The target was 2-oxo-4-hydroxy-4-carboxy-5-ureidoimidazoline decarboxylase.

Target sequence: MTSKLSLASLNQLDREQFIDSLDGIFEHSPWVADLVYENRPFESKAQLHQSMVETVKRSPDFQRMALICNHPELAGKEAAEGTLTDDSEKEQSGAGLNQCSAEELSQLQSLNRNYREKFEFPFVIAVSGLNKNQIIAAIESRLKNSAEVEFETSIAEIGKISMIRLNKLIED

Starting minibinder sequence: MIPEKFDRLIEKAVEAGPISDNLILYFLYLLKEGIKKGYSDEEIRELLAFAMEAFGKPYNLKAYEKAKRFLENQ

This is the structural model for those sequences.
């Protein structure tokens, strides 16, 4: 059953509990929550989120690359094996990615492979509000960008994903 | 090639458990960065151990611990 946390309750947790409560806000990246724990107490959900995003932006590239590489590809290996987190599974299903035709799946897999070959990191996009055709078009468009642009775009998209997930976790 | 001693390490980590293709990309990134920056073998092993810790929680603790132990024993 979904249980939301109040901000007040979150502020009272110890470090381990705080990190565990925010698990999944940044996919498999507990270091973000670990670093912002020192910024308690948070006065609003928006302040909490901004603290996390700023922490990511200031972090060394090896940590930011970890954040990108922790995100599953759309309609990728994790989806096929049933190993997506609940959040990732719901997000991909909401965009219709669990209902791809064989042709659509083949196209997505080819685009993911091309993206990995060019940039050497996976494609990441906030899928909320997008359909399969918009996602395909987005990958095709982003394949034309430089690696530097794509690295920063990926971090920005992860920020969007984290806000969507935080809104589902924390009461307001 | 400088990566030979780490190629085997990465191969063994992949064999040890369900490490995603993305974790492999991250390992290669860390290895390339460490070599480019002139890190010692010990510093490179520390970076790879970090990757194992970052990816091991919460979904495959056994694979994470096995891969971490493997990387630390090289």
């Amino acid at each position: 059953m979904t249980s939301k946390l109040s901000l007040a309750s979150l502020n009272q947790l110890d470090r381990e509990q705080f990190i565990d409560s925010l698990d999944g806000i940044f996919e498999h990246s507990p270091w973000v929550a670990d670093l912002v724990y020192e910024n308690r107490p948070f006065e609003s959900k928006a302040q909490l989120h901004q603290s996390m995003v700023e922490t990511v932006k200031r972090s060394p590239d090896f940590q930011r690359m970890a954040l990108i590489c922790n995100h599953p590809e759309l309609a990728g290996k994790e989806a096929a094996e049933g190993t997506l987190t609940d959040d990732s599974e719901k997000e991909q299903s909401g965009a219709g990615l669990n209902q791809c035709s064989a042709e659509e799946l083949s196209q997505l897999q080819s685009l993911n492979r091309n993206y990995r070959e060019k940039f050497e990191f996976p494609f990441v996009i906030a899928v909320s509000g997008l359909n399969k055709n918009q996602i395909i078009a987005a990958i095709e468009s982003r394949l034309k960008n430089s690696a530097e642009v794509e690295f920063e775009t990926s971090i920005a998209e992860i920020g969007k994903i984290s806000m969507i997930r935080l809104n589902k976790l924390i009461e307001d | 090639m400088i990566p030979e001693k780490f190629d085997r390490l990465i191969e063994k980590a992949v064999e040890a458990g369900p490490i995603s293709d993305n974790l492999i990309l991250y390992f290669l990134y860390l290895l390339k960065e460490g070599i480019k920056k002139g890190y010692s073998d010990e510093e490179i092993r520390e970076l790879l151990a970090f990757a194992m810790e970052a990816f091991g929680k919460p979904y495959n603790l056994k694979a994470y611990e096995k891969a971490k132990r493997f990387l630390e024993n090289q």

All structures and binding effects described here, however plausible, were computed rather than measured.

In trial 1, variant D21Q/A54Q showed essentially no change in predicted affinity. On binder helix 2, Asp21 had formed a salt bridge with target Lys77, whereas the neutral Gln21 lay against target Arg116. Position 54 made no stable contact in either form. New contacts of binder Tyr64 and Lys68 with target Gln63 and Phe62, respectively, may have offset the lost charge pair. The starting design remained the parent sequence.

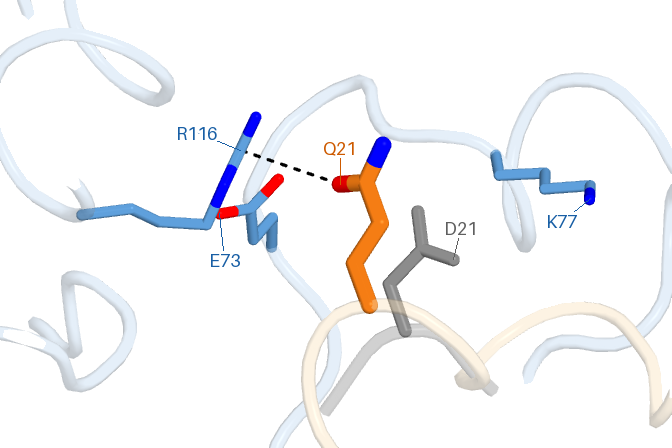
D21Q near target Glu73, Lys77 and Arg116, with the old side chain in gray, the new one in orange and target residues in blue. Dashes in these pictures mark polar contacts in a single prediction; some don't hold up in repeat predictions, and the text doesn't count them.

The outcome of S20Y/K32L/F50Y/K57L in trial 2 was a large predicted loss of binding, with no reliable bound arrangement. Leu32 could not keep the salt bridge from binder Lys32 to target Glu120, and tyrosine may have been too bulky where Ser20 had grazed target Glu78. Binder positions 50 and 57 had made no lasting contact.

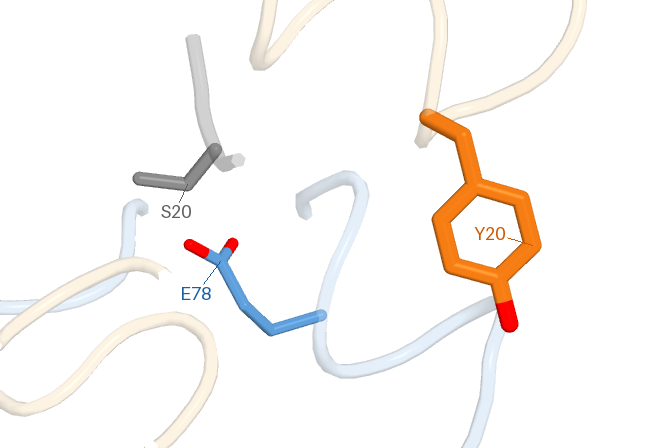
S20Y beside target Glu78, superimposed on the earlier design's pose.

The L25G/Y29A/K32Y/A54I variant of trial 3 was expected to bind far less avidly than the parent sequence and could not be docked with confidence. Binder Leu25 had rested on target Arg116, Glu120 and Phe121, and Tyr29 on target Phe62 and Met65. Truncating both while removing the charge of Lys32 probably stripped helix 2 of much of its binding surface, and glycine may also have loosened the helix.

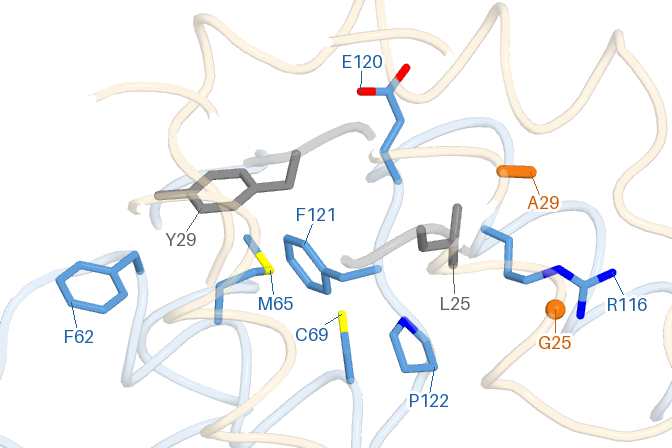
L25G and Y29A on the earlier design's pose, near target Phe62, Met65, Arg116 and Phe121.

Relative to the parent sequence, I19N/A67V/N73S made a better predicted binder in trial 4 and was carried forward. On helix 4, Val67 reached target Phe62, which the smaller alanine had not, while Asn19 and Ser73 formed no stable contacts. Binder Lys68 also met Phe62, and Leu61 gained target Trp31 and Asp34, although binder Asn22 lost its hydrogen bond to the target Cys69 backbone. Better seating of helix 4 was a plausible cause, but no mutation was isolated.

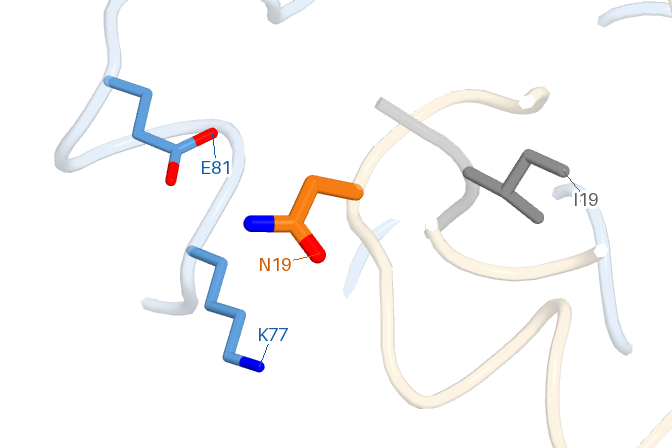
I19N with target Lys77 and Glu81.

In trial 5, variant L23A/L61F/Y64R/K68N showed a large loss in computed affinity. Phe61 met target Ile19 instead of the Pro30, Trp31 and Asp34 patch that leucine had covered. Arg64 only brushed target Trp31, where tyrosine had packed, and Ala23 lost marginal contacts. Asn68 exchanged target Phe62 for a hydrogen bond to Gln63. Neither this bond nor the restored one from binder Asn22 appeared to compensate for the poorer packing of helix 4.

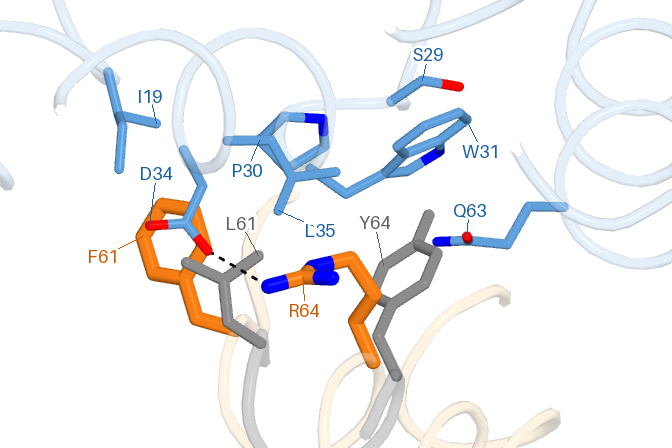
Y64R and L61F with target Ile19, Pro30, Trp31, Asp34 and Gln63.

The outcome of Y26F/K32R/F55Y/L71F in trial 6 was a predicted gain in binding, and all four mutations were retained. Phe26 gave up a hydrogen bond to the target Phe62 backbone but nestled among Phe62, Met65, Ala66 and Cys69, a largely nonpolar surface suited to a plain ring. On helix 3, Tyr55 hydrogen-bonded to target Gln63. Arg32 kept the salt bridge to target Glu120, and Phe71 stayed on target Phe62. Binder Leu30 and Tyr59 gained target Phe62 and Trp31, respectively. Individual contributions could not be separated.

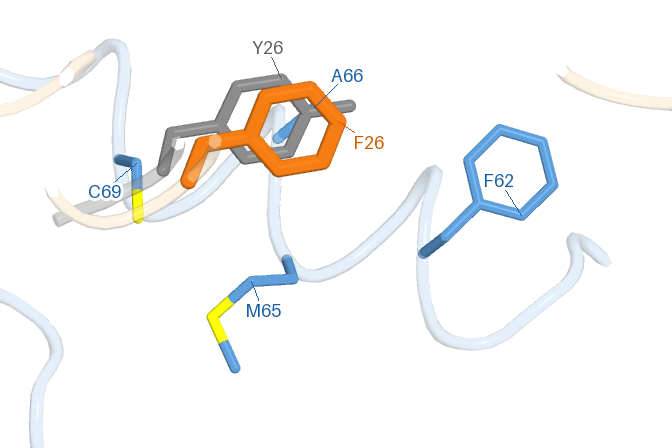
Y26F with target Phe62, Met65, Ala66 and Cys69.

The L25R variant of trial 7 was predicted to bind less avidly than the parent sequence. Arg25 touched target Cys69 and formed salt bridges with Glu73 and Glu78, but abandoned leucine's contacts with target Arg116 and Phe121. Binder Asn22 also lost target Pro122. Charge pairs, which must compete with water, apparently did not repay the lost nonpolar packing.

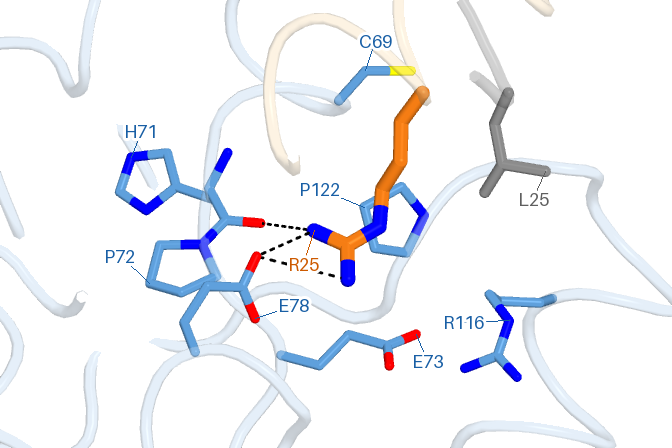
L25R with target Cys69, Glu73, Glu78 and Arg116.

In trial 8, D21E/L25V/L30E/F71H made a far poorer predicted binder, without a dependable pose. Binder Leu30 and Phe71 had both lain against target Phe62, whose ring probably suited their more polar replacements badly. Valine also shortened the side chain facing target Arg116 and Phe121, while glutamate lengthened the one paired with target Lys77.

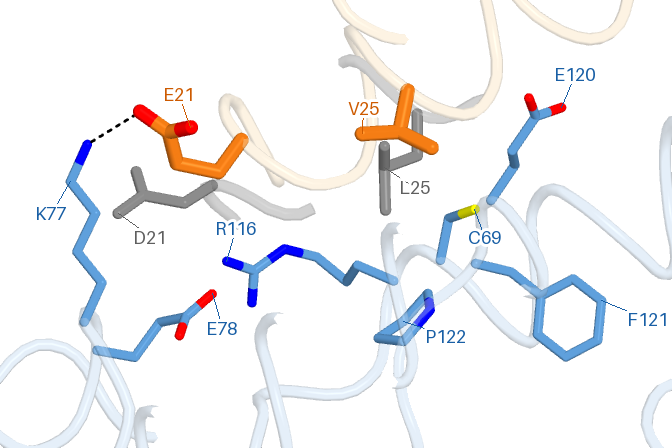
L25V and D21E with target Lys77, Arg116, Glu120 and Phe121.

Variant L25F/R32M/L61I, in trial 9, showed a steep fall in modelled affinity, and its placement was uncertain. Methionine could not maintain the salt bridge to target Glu120. The larger Phe25 and the β-branched Ile61 may also have fitted poorly where the two leucines had met target Phe121 and Asp34, respectively.

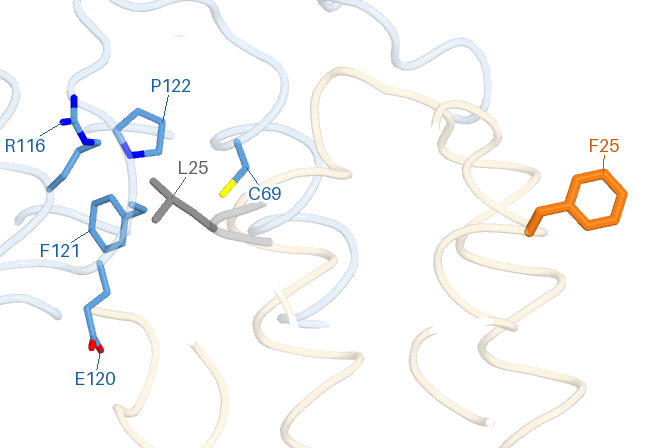
L25F overlaid on the earlier design's pose, near target Arg116, Glu120 and Phe121.

The outcome of Y64E in trial 10 was a predicted gain in binding, and the mutation joined the parent sequence. Tyr64 had leaned on target Phe62 and Gln63, whereas Glu64 lay against target Trp31 and hydrogen-bonded to Gln63. Binder Leu61 regained target Pro30, while Tyr55 lost its bond to Gln63 and Tyr59 its contact with Trp31. The carboxylate may have been a better partner for the target's amide than the Tyr55 hydroxyl.

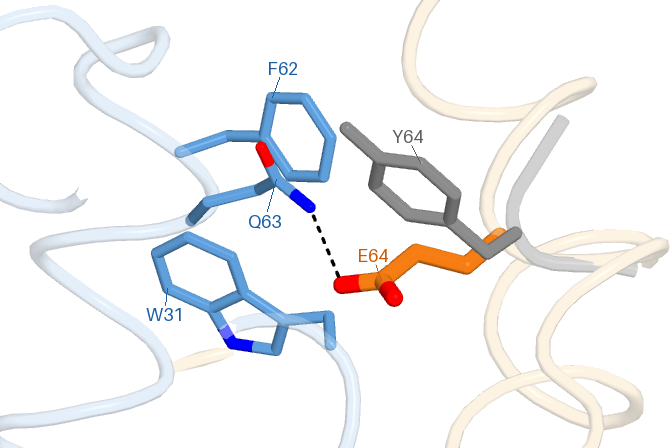
Y64E with target Trp31, Phe62 and Gln63.

The Y29W/Y59F variant of trial 11 was expected to bind more avidly and became the parent sequence. The broader ring of Trp29 kept target Phe62 and Met65 and extended to Asp61. In a binder loop, Phe59 covered target Pro30 and Trp31, where tyrosine had met only Pro30. Wider aromatic coverage at one or both sites presumably outweighed the contacts that binder Leu30 and Leu61 lost with Phe62 and Pro30, respectively.

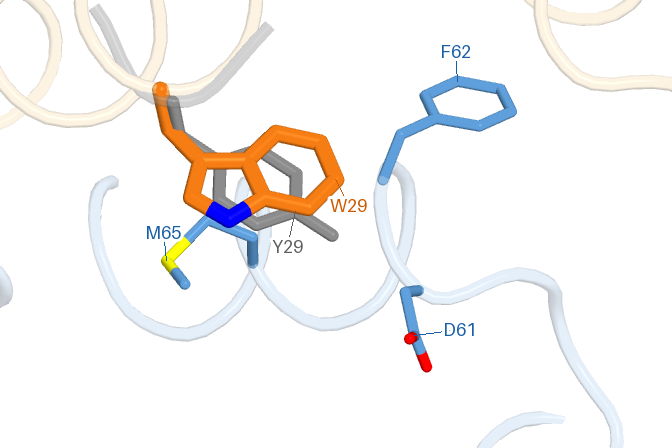
Y29W with target Asp61, Phe62 and Met65.

Relative to the parent sequence, E53L/L61M/E64F/V67A made a much poorer predicted binder in trial 12. Phe64 could not hydrogen-bond to target Gln63 and lost Phe62, which Ala67 now scarcely reached. These losses seemed to matter more than the contacts gained by Met61 with target Pro30 and by binder Leu30 with Phe62. Position 53 stayed out of the interface.

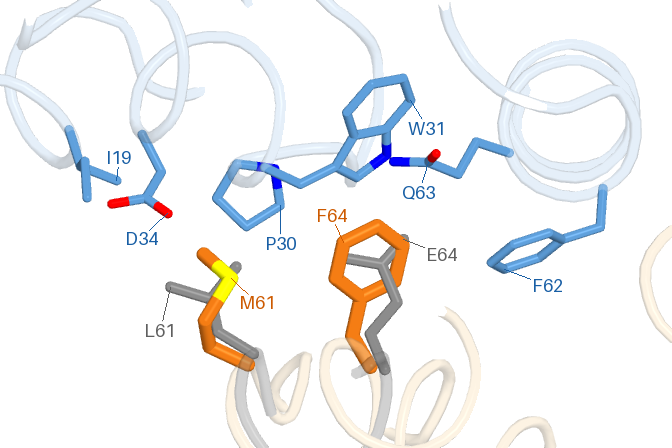
E64F and L61M with target Pro30, Trp31, Asp34, Phe62 and Gln63.

In trial 13, E64F alone lowered the computed affinity, though less severely. The ring touched target Trp31, Phe62, Gln63 and Ala66, but the hydrogen bond to Gln63 disappeared, and binder Tyr55 and Phe59 lost Ala66 and Trp31, respectively. New hydrogen bonds from binder Ser20 to target Glu78 and from Tyr55 to target Asn70 did not rescue it. The ring apparently displaced its neighbors while removing a useful polar contact.

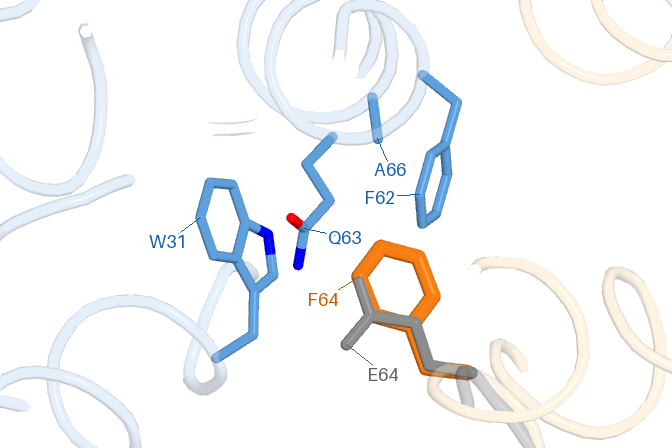
E64F with target Trp31, Phe62, Gln63 and Ala66.

The outcome of N22D/Y55W/F59H/E64Q in trial 14 was a large predicted loss of binding, with no well-defined complex. Binder Asn22 had hydrogen-bonded to the target His71 backbone, and aspartate, lacking a side-chain donor, may have been unable to do so. The other mutations altered residues facing target Ala66, Trp31 and Gln63, so the cause remained unresolved.

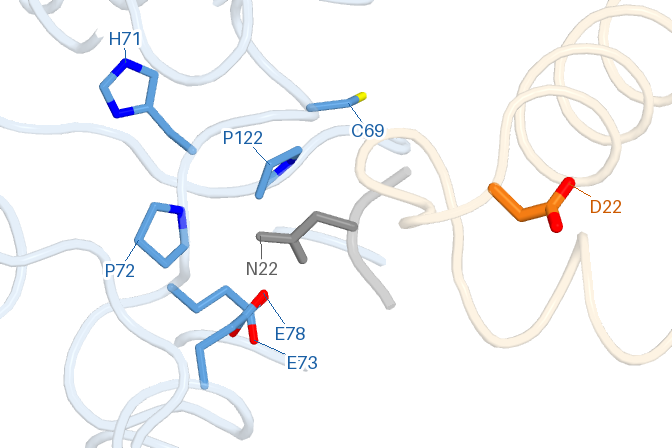
N22D placed on the earlier design's pose, near target Cys69, His71, Glu73 and Pro122.

The V67A/R69E variant of trial 15 was predicted to bind far less avidly than the parent sequence and had no trustworthy pose. Alanine removed the methyl groups with which Val67 had reached target Phe62. Binder Arg69 had made no stable target contact, although reversing its charge could have affected the fold or long-range electrostatics.

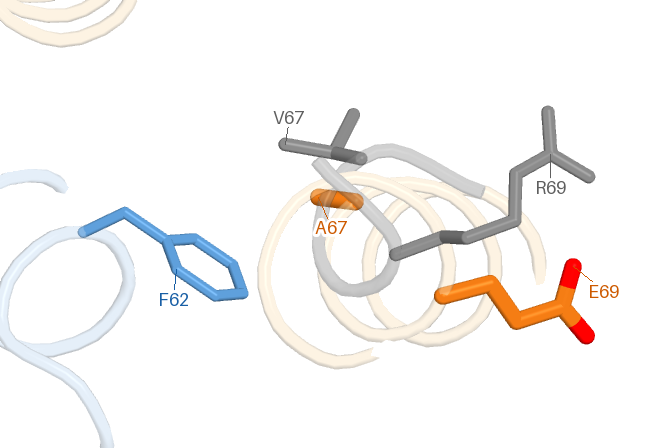
V67A and R69E with target Phe62.

In trial 16, L61M/V67A made a far poorer predicted binder that could not be positioned reliably. Both mutations altered helix 4 contacts, those of Leu61 with target Trp31 and Asp34 and of Val67 with target Phe62. The recurrence of V67A in three large losses suggested that valine mattered, although this mutation was never tested alone.

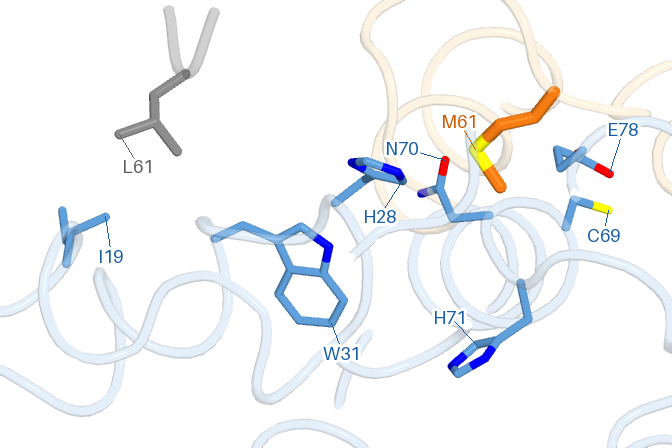
L61M superimposed on the earlier design's pose, with target residues including Ile19, His28 and Trp31.

Variant L25M/F26M/L61F/V67I, in trial 17, showed a large loss in predicted affinity and no convincing bound structure. Flexible methionines replaced the leucine on target Phe121 and the ring on target Met65, Ala66 and Cys69, while two contact residues of helix 4 grew larger. All four remained hydrophobic, which suggested that shape mattered as well.

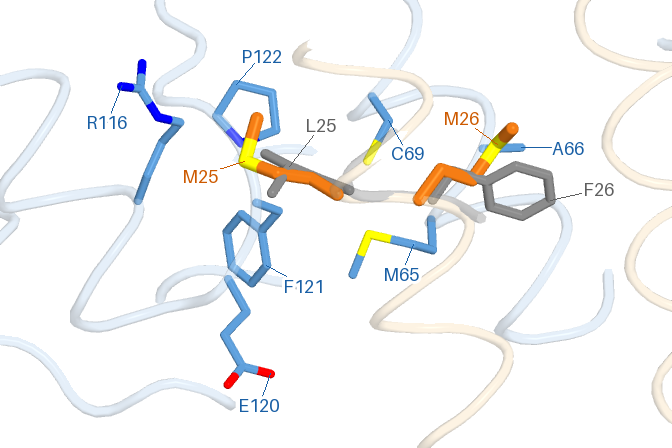
L25M and F26M with target Met65, Ala66, Cys69, Arg116 and Phe121.

The best design overall came from trial 11 and was predicted to bind far better than the start. It carried I19N, Y26F, Y29W, K32R, F55Y, Y59F, Y64E, A67V, L71F and N73S.

Final sequence: MIPEKFDRLIEKAVEAGPNSDNLILFFLWLLREGIKKGYSDEEIRELLAFAMEAYGKPFNLKAEEKVKRFFESQ

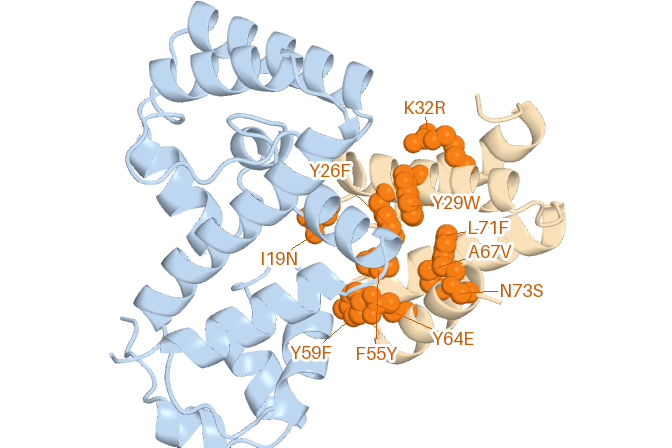
The final complex, with the target in pale blue, the binder in pale orange and side chains that differ from the start as orange spheres.

Overall, the predictions favored close nonpolar packing on the target helix bearing Phe62, Met65, Ala66 and Cys69. The binder supplied this through aromatic residues at positions 26, 29, 55 and 71, supported by Val67 and Lys68. On either side, binder Leu25 covered target Arg116 and Phe121, while Phe59 and Leu61 covered target Pro30, Trp31 and Asp34. The favored polar residues were Asn22 for the target His71 backbone, a positive side chain at position 32 for target Glu120, and Glu64 for target Gln63.

Single mutations argued most directly against arginine at binder position 25 and phenylalanine or tyrosine at 64. With less certainty, because the mutations came in groups, the predictions also disfavored shrinking Val67, replacing Leu25, Leu61 or Asn22, neutralizing position 32, and making positions 30 and 71 polar.